# A nanobody against a Rhodobacterales DUF1476 protein

The target is a DUF1476 domain-containing protein from Rhodobacterales, possibly one domain of a longer chain. The site is mostly helical, with aromatic and aliphatic side chains alongside charged ones.

Target sequence: MTTFDDREAAYEAKFVHDAEMEFLAQASRNKHIAFWAAALLGMTAEEAVRYAKDIIRVDLEEGGEKAVLAKLMADLKGERTEERVRQLMGEFLVEARERASKGEIRSML

Starting nanobody: QLQLVESGGGLVQAGGSMRLSCAASRNIRYDIMGWHRQAPGKQRELVAKIDGGDAEYADSVKGRFTISRDNTKNTVYLQMNSLKVEDTAVYYCAAKSAWDGGWYWGQGTQVTVSS

Here is the predicted structure of the unmutated complex.
Amino acid sequence: MTTFDDREAAYEAKFVHDAEMEFLAQASRNKHIAFWAAALLGMTAEEAVRYAKDIIRVDLEEGGEKAVLAKLMADLKGERTEERVRQLMGEFLVEARERASKGEIRSML
Amino acid sequence: QLQLVESGGGLVQAGGSMRLSCAASRNIRYDIMGWHRQAPGKQRELVAKIDGGDAEYADSVKGRFTISRDNTKNTVYLQMNSLKVEDTAVYYCAAKSAWDGGWYWGQGTQVTVSS
Repeated sequence: MTTFDDREAAYEAKFVHDAEMEFLAQASRNKHIAFWAAALLGMTAEEAVRYAKDIIRVDLEEGGEKAVLAKLMADLKGERTEERVRQLMGEFLVEARERASKGEIRSML
Repeated sequence: QLQLVESGGGLVQAGGSMRLSCAASRNIRYDIMGWHRQAPGKQRELVAKIDGGDAEYADSVKGRFTISRDNTKNTVYLQMNSLKVEDTAVYYCAAKSAWDGGWYWGQGTQVTVSS
């Protein structure tokens, strides 16, 4: 095992931190777009939480943002346009990245 | 934790107009906002809801009522025109939160339409 110098260790720590913050921001975006969609679909609060967990699972296991969008479009069945859904996903991600940079996201749910 | 406070209700003659306001305690840009009403002895019913710029109305109020929002003031409005005696009810502002998935309700404002 090679010894890392202080600069390499600092770069690696920053990389891990930035990746964790981006992961949390994407999970938060997925939660909020899921709650928005659940509201349109008339779900109870309990159903909305389960739906949000499923959206997060889709992101992690089925192909990331493209898979999430595909699931949302299928579930909404024309209630909203793809353009509207993409716009909201982007807005939620910007908000989530700001919150993550301030340490205001600690877990996905 | 979202607080909603309705205002603008009161007594109005049939055929008249009235505007209700709902002030929210936080940014409501992403929430699905709505107005519900409950007449004496009846179930609470959806009157109108709005998601961004997309509004939907109950059949009984289409063409007479308009829901709108001003996100810079965190406020939702219900403009009620051509009021009928059967519109008499307590009107509640409601939000379905994009942040926690829950429902939030105001305390209601009385609208009384006299003939």

All structures and outcomes here are computer predictions, and none has been measured. Numbering runs sequentially along each chain rather than following an antibody scheme. Changes are always in the binder, and each candidate is compared with the template, the best design so far.

## CDR2 and the neighbouring loops

Is glutamate in place of Asp51, with threonine in place of Gly53, a gain or a loss? Asp51 hydrogen-bonds to target Trp36 and forms salt bridges with target Arg80 and Arg84, while Gly53 has no lasting contact.

A predicted gain, and this becomes the template. Glu51 keeps those bonds and reaches target Leu40, binder Ala98 settles against target Trp36, and Thr53 finds no steady partner. Glutamate's extra length may fit better, though the two changes are not separated.

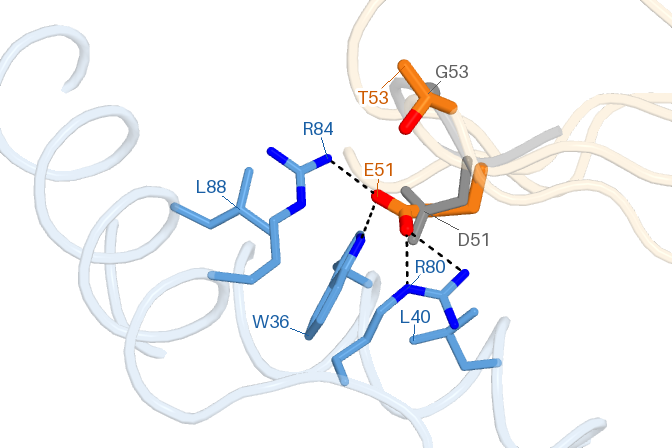
Glu51 and Thr53 (orange) replace Asp51 and Gly53 (gray), with target Trp36, Leu40, Arg80 and Arg84 in blue. Dashes in these pictures mark polar contacts in a single prediction; only those that persist from model to model count as bonds in the text.

Does isoleucine in place of Tyr30, with glutamate in place of Asp54 and alanine in place of Gly101, raise, lower or preserve binding? In CDR1, Tyr30 lies against target Leu88, Glu91 and Phe92, hydrogen-bonding to Glu91. Asp54 pairs with target Arg80, and Gly101 in CDR3 grazes target Phe35 and Ala45.

It roughly preserves predicted binding, so the template stays. Ile30 keeps only target Phe92, Glu54 loses the salt bridge, and Ala101 meets target Phe35, perhaps offsetting those losses.

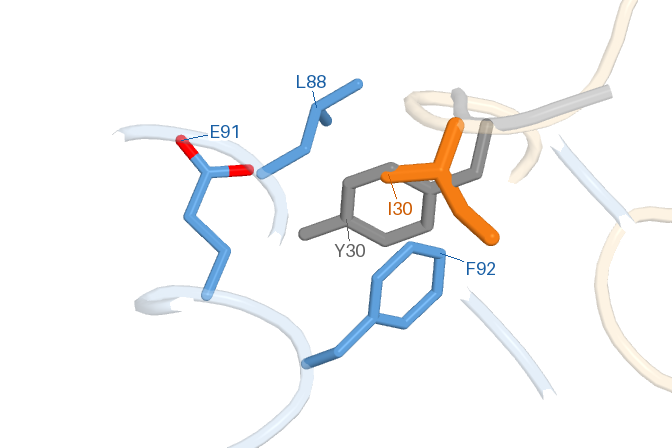
Isoleucine in place of Tyr30, with target Leu88, Glu91 and Phe92.

## CDR3 and the helical surface

Does glutamine in place of Asp100, with tryptophan in place of Gly102, help or harm? Asp100 only brushes target Phe35, and Gly102 has no steady partner.

It harms predicted binding greatly. No reliable bound arrangement emerges, so contacts cannot explain it. Possibly the loop needs glycine's flexibility or cannot house tryptophan.

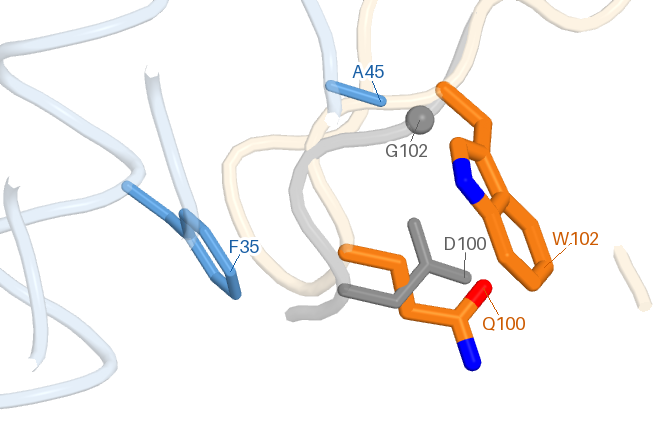
Gln100 and Trp102 replace Asp100 and Gly102, with target Phe35 and Ala45.

Would glutamate in place of Trp99, with methionine in place of Gly101, disrupt binding? Trp99 rests on target His32, Phe92 and Glu95, whereas Gly101 hardly reaches the surface.

No, predicted binding improves, and we carry both forward. Met101 spreads across target Phe35, Ala38, Ala39, Ala45 and Ala48. Covering this nonpolar patch plausibly outweighs the costs: Glu99 sits near the like charge of target Glu95, and binder Lys96 leaves target Ala39.

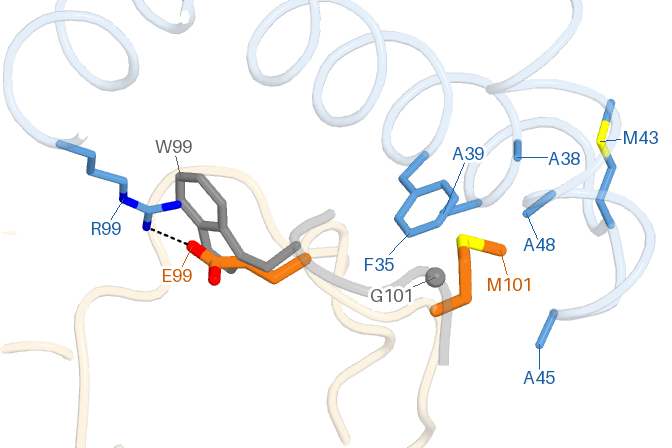
Met101 and Glu99 replace Gly101 and Trp99, with target Phe35, Ala38, Ala39, Ala45 and Ala48.

Does lysine in place of Tyr30, with leucine in place of Met101, improve the fit? Tyr30 touches target Leu88 and Phe92 and bonds to Glu91, while Met101 covers the nonpolar patch.

No, modelled binding worsens sharply. Lys30 pairs with target Glu95 but loses Leu88 and Glu91, and Leu101 misses target Ala38 and Ala45. Poorer packing at either position could be responsible.

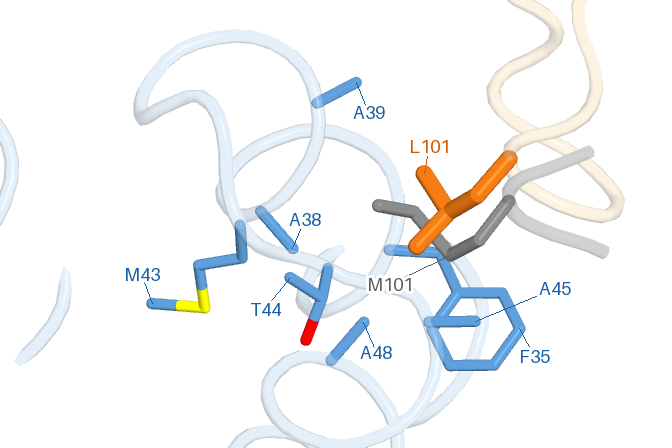
Leucine in place of Met101, with target Phe35, Ala38, Ala39, Ala45 and Ala48.

Compared with the template, does binding improve with leucine in place of both Ile32 and Glu99, and serine in place of Trp103? Ile32 in CDR1 touches target Ala39 and Leu40, Glu99 lies near target Glu95, and Trp103 has no stable contact.

Yes, it is predicted to improve, making this the template. Leu99 rests on target His32, Leu32 keeps only target Ala39, and Ser103 stays unengaged. Binder Tyr30 gains a hydrogen bond to target Glu95, and binder Lys96 returns to target Ala39. Relief of charge repulsion probably contributes.

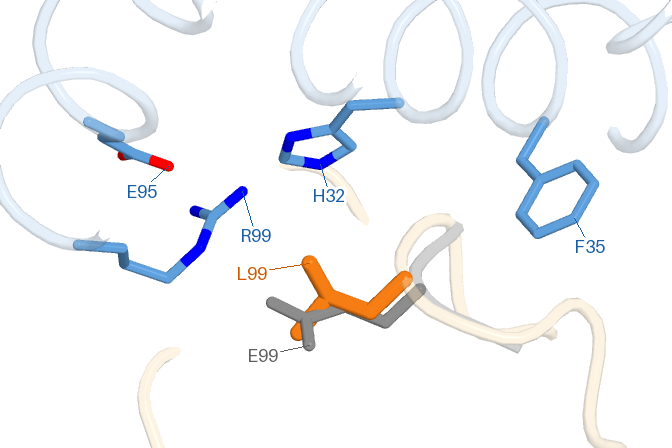
Leucine in place of Glu99, with target His32, Phe35, Glu95 and Arg99.

## Around the target's charged residues

Is aspartate in place of Glu51, with alanine in place of Leu99, a gain or a loss? Glu51 engages target Trp36, Leu40, Arg80 and Arg84, and Leu99 touches target His32.

Seemingly neither in the prediction, and the template stands. Asp51 keeps all those partners, so either acid appears workable here. Ala99 only skims the surface, but a salt bridge from binder Arg29 to target Glu91 may compensate.

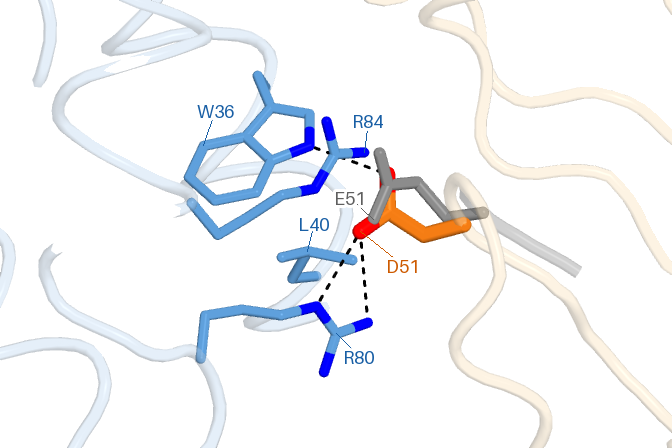
Aspartate in place of Glu51, with target Trp36, Leu40, Arg80 and Arg84.

On this template, does lysine in place of Tyr30, with leucine in place of Met101, raise, lower or preserve binding? Tyr30 now hydrogen-bonds to target Glu91 and Glu95 while lying against Leu88 and Phe92. Met101 still covers its patch.

It lowers predicted binding steeply. Lys30 forms salt bridges with both glutamates and still touches target Leu88 and Phe92, while Leu101 loses target Ala38 and Ala39. Added charge pairs apparently cannot make up for losing the ring, methionine's reach, or both.

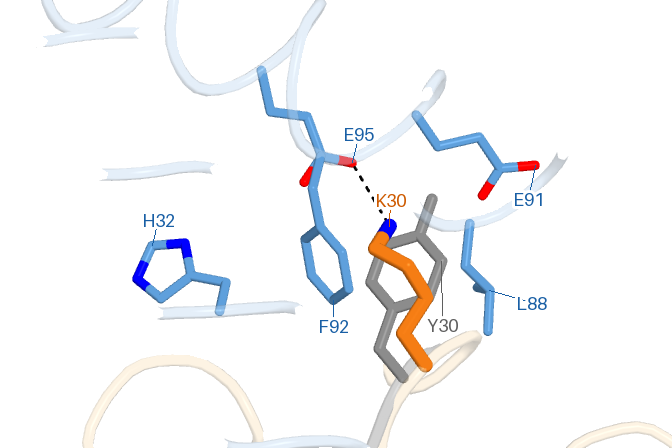
Lysine in place of Tyr30, with target Leu88, Glu91, Phe92 and Glu95.

Does asparagine in place of Lys96, with proline in place of Leu99, help or harm? These CDR3 residues lean on target Ala39 and His32, respectively.

It does great harm to computed binding. Both contacts fade, binder Tyr30 loses its bond to target Glu95, and binder Met101 leaves target Ala45. Proline restricts the backbone, so a reshaped loop could explain the wider losses.

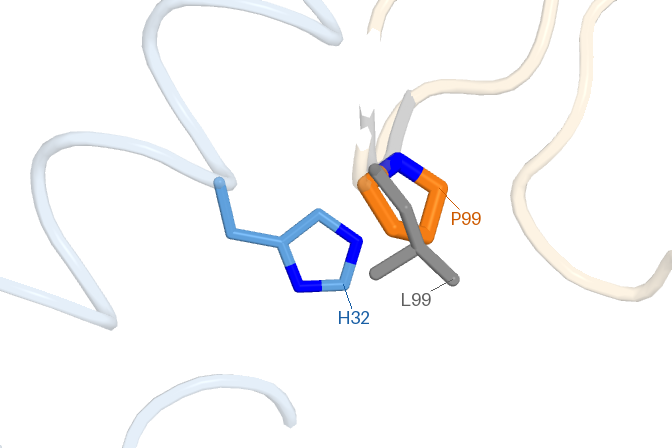
Proline in place of Leu99, with target His32.

Would leucine in place of Tyr30, tryptophan in place of Leu32 and methionine in place of Glu51 disrupt binding? Tyr30 occupies the surface around target Phe92, Leu32 touches target Ala39, and Glu51 pairs with target Arg80 and Arg84.

Yes, predicted binding is severely disrupted, leaving no dependable complex to inspect. The lost ring, added bulk and missing charge are all possible causes.

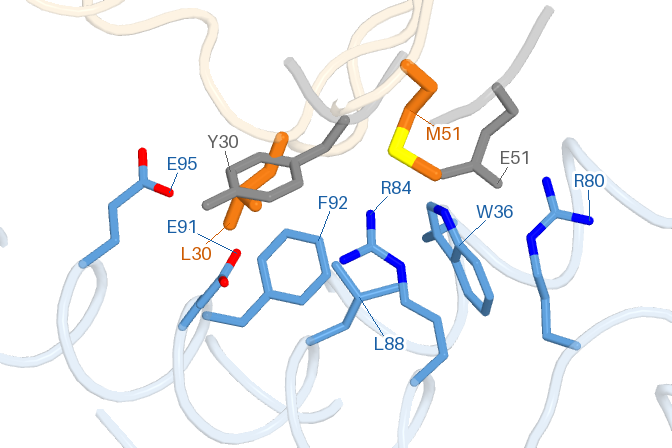
Leu30 and Met51 replace Tyr30 and Glu51, with target Trp36, Arg80, Arg84 and Phe92.

## The surface around target His32 and Phe35

Does the fit improve with asparagine in place of Leu99, phenylalanine in place of Asp100 and tyrosine in place of Met101? Leu99 meets target His32, Asp100 grazes target Phe35, and Met101 spans Phe35 and the nearby alanines.

No, modelled binding worsens. Tyr101 covers more surface and hydrogen-bonds to the target backbone at Ala38, Ala39 and Met43. Asn99 bonds to target His32, Phe100 finds no steady partner, and binder Tyr30 loses target Glu95. Perhaps the new bonds fail to repay the cost of taking polar groups out of water.

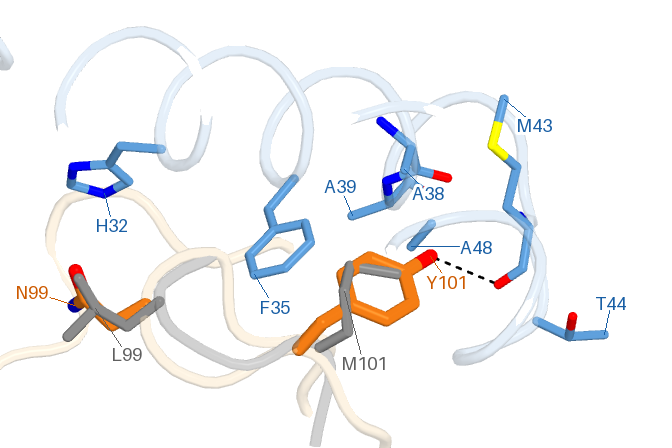
Tyr101 and Asn99 replace Met101 and Leu99, with target His32, Phe35, Ala38, Ala39 and Met43.

Does a candidate with glycine in place of both Lys96 and Met101, and tyrosine in place of Leu99, outdo the template? Lys96 touches target Ala39, Met101 the nonpolar patch, and Leu99 target His32.

No, predicted binding is on a par, and the template remains. The glycines scarcely reach the target, but Tyr99 lies against target His32 and bonds to Glu95, which binder Tyr30 releases. Binder Leu32 also gains target Leu40. These additions may balance the lost packing.

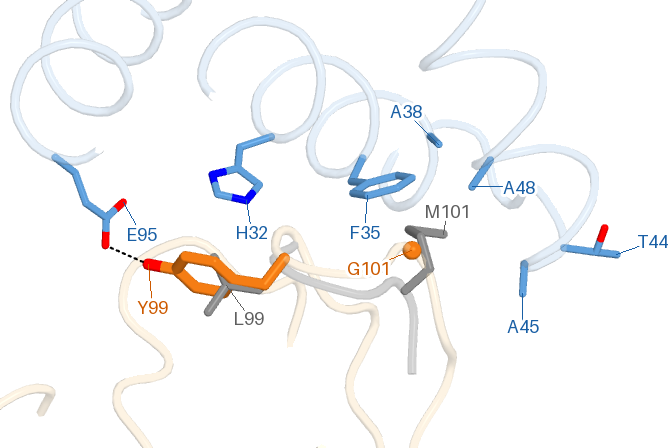
Gly101 and Tyr99 replace Met101 and Leu99, with target His32, Phe35, Ala45 and Glu95.

Is glycine in place of Lys96, with only tyrosine in place of Leu99, a gain or a loss? Again the old residues touch target Ala39 and His32.

A predicted loss. As before, Gly96 makes little contact and Tyr99 takes over Tyr30's bond to target Glu95. This candidate differs from the previous one only by keeping Met101, so methionine's value seems to depend on the surrounding loop. The contacts do not show why.

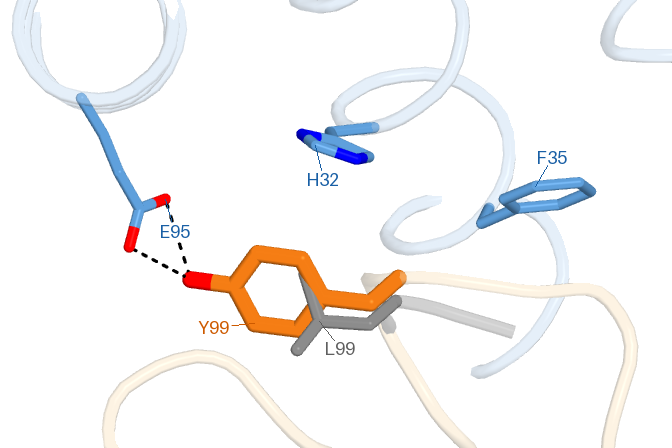
Tyrosine in place of Leu99, with target His32, Phe35 and Glu95.

## CDR1 and the surface around target Phe92

Does asparagine in place of Tyr30, with aspartate in place of Glu51, raise, lower or preserve binding? Tyr30 engages target Leu88, Glu91, Phe92 and Glu95, and Glu51 engages target Trp36, Leu40, Arg80 and Arg84.

It lowers expected binding greatly. Asp51 retains those partners, while Asn30 touches target Leu88 and Phe92 without tyrosine's hydrogen bonds. Since aspartate is tolerated in an earlier candidate, position 30 is the likelier cause.

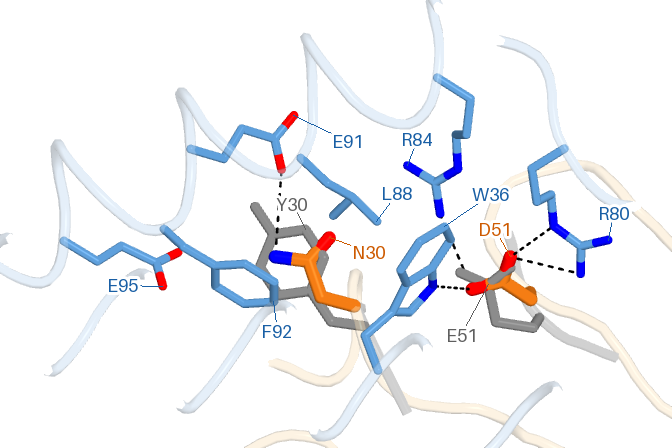
Asp51 and Asn30 replace Glu51 and Tyr30, with target Trp36, Arg80, Arg84, Leu88 and Phe92.

Does glycine in place of Tyr30, with methionine in place of Lys96, help or harm? Tyr30 packs and hydrogen-bonds along the helix bearing target Phe92, and Lys96 touches target Ala39.

It harms predicted binding badly. Both new residues make only glancing contact, and binder Leu32 and Met101 lose packing. Binder Asn27 and Arg29 pick up polar contacts on that helix, apparently too little to compensate.

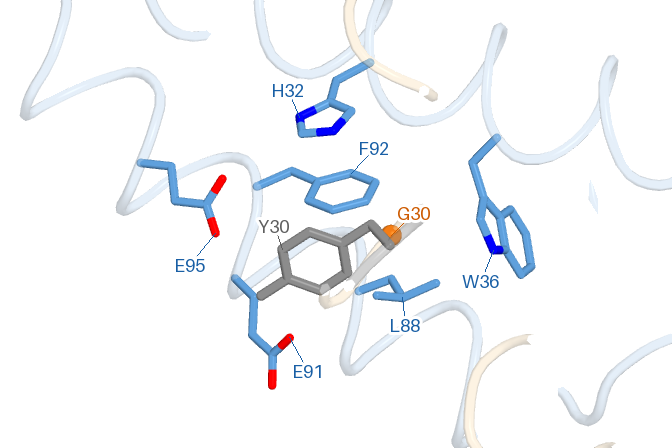
Glycine in place of Tyr30, with target Trp36, Leu88, Glu91, Phe92 and Glu95.

Would asparagine in place of Tyr30, arginine in place of Ala98 and proline in place of Leu99 disrupt binding? Tyr30 sits against target Phe92 and its neighbours, Ala98 against target Trp36, and Leu99 against target His32.

Yes, computed binding falls drastically, and the nanobody cannot be placed with confidence. Ring loss, crowding and a constrained backbone might each contribute.

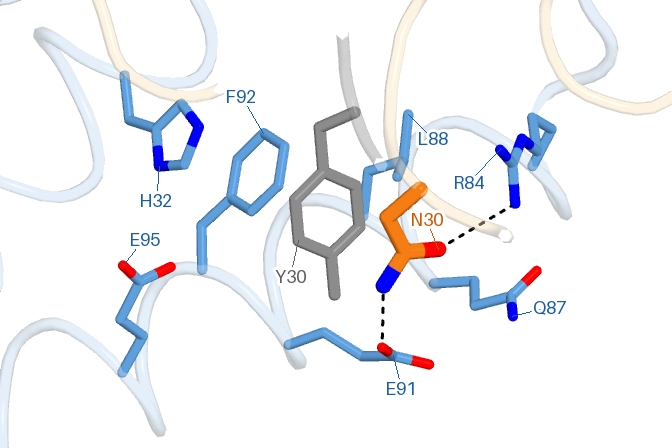
Asparagine in place of Tyr30, with target Leu88, Glu91, Phe92 and Glu95.

Does valine in place of Tyr30, with glycine in place of Asp54, improve complementarity? Tyr30 reaches target Leu88, Glu91, Phe92 and Glu95, and Asp54 forms a salt bridge with target Arg80.

No, predicted binding is far worse. Val30 retains only target Phe92, and Gly54 all but loses Arg80. Weakening both regions probably outweighs a new salt bridge between binder Arg29 and target Glu91.

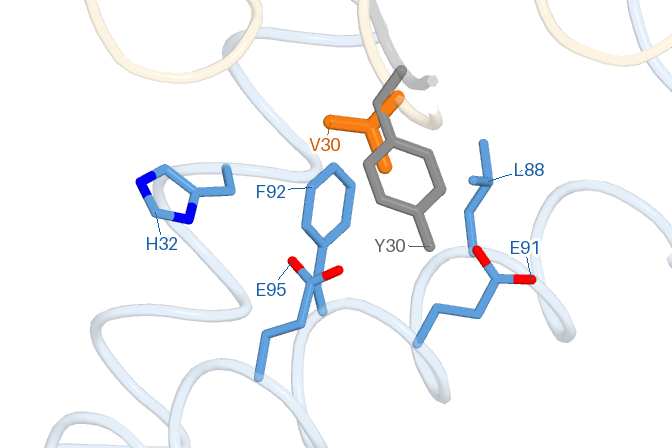
Valine in place of Tyr30, with target Leu88, Glu91, Phe92 and Glu95.

## The whole interface

The best design is the standing template, which differs from the start by Leu32, Glu51, Thr53, Leu99, Met101 and Ser103. Its predicted binding is far better than the start's, and its interface is modelled with confidence.

Its sequence: QLQLVESGGGLVQAGGSMRLSCAASRNIRYDLMGWHRQAPGKQRELVAKIEGTDAEYADSVKGRFTISRDNTKNTVYLQMNSLKVEDTAVYYCAAKSALDMGSYWGQGTQVTVSS

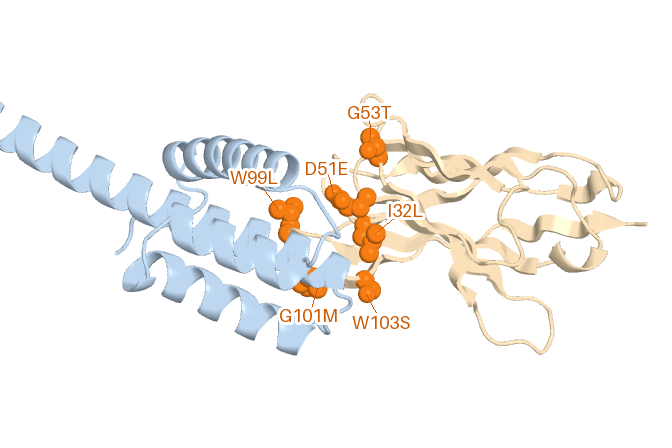
The whole complex, with the target pale blue, the binder pale orange and side chains that differ from the start as orange spheres.

What does this target want? The predictions favor tyrosine at binder position 30, offering a ring to target Leu88 and Phe92 and hydrogen bonds to Glu91 and Glu95. Every candidate replacing it fares far worse except the one with isoleucine, though all carry other changes too.

In CDR2 they favor an acid at 51, facing target Trp36, Arg80 and Arg84, supported by Asp54. In CDR3 they favor Ala98 against target Trp36, a nonpolar residue such as leucine at 99 near target His32, and flexible methionine at 101 across target Phe35 and the alanines. Binder Leu32 and Lys96 complete the packing at target Ala39. CDR3 is best judged as a unit, since glycine does better than methionine at 101 alongside Gly96 and Tyr99.

The predictions argue against combinations with proline at 99, leucine or tyrosine at 101, or large side chains at 98 and 102. Extra salt bridges and hydrogen bonds do not by themselves ensure better predicted binding.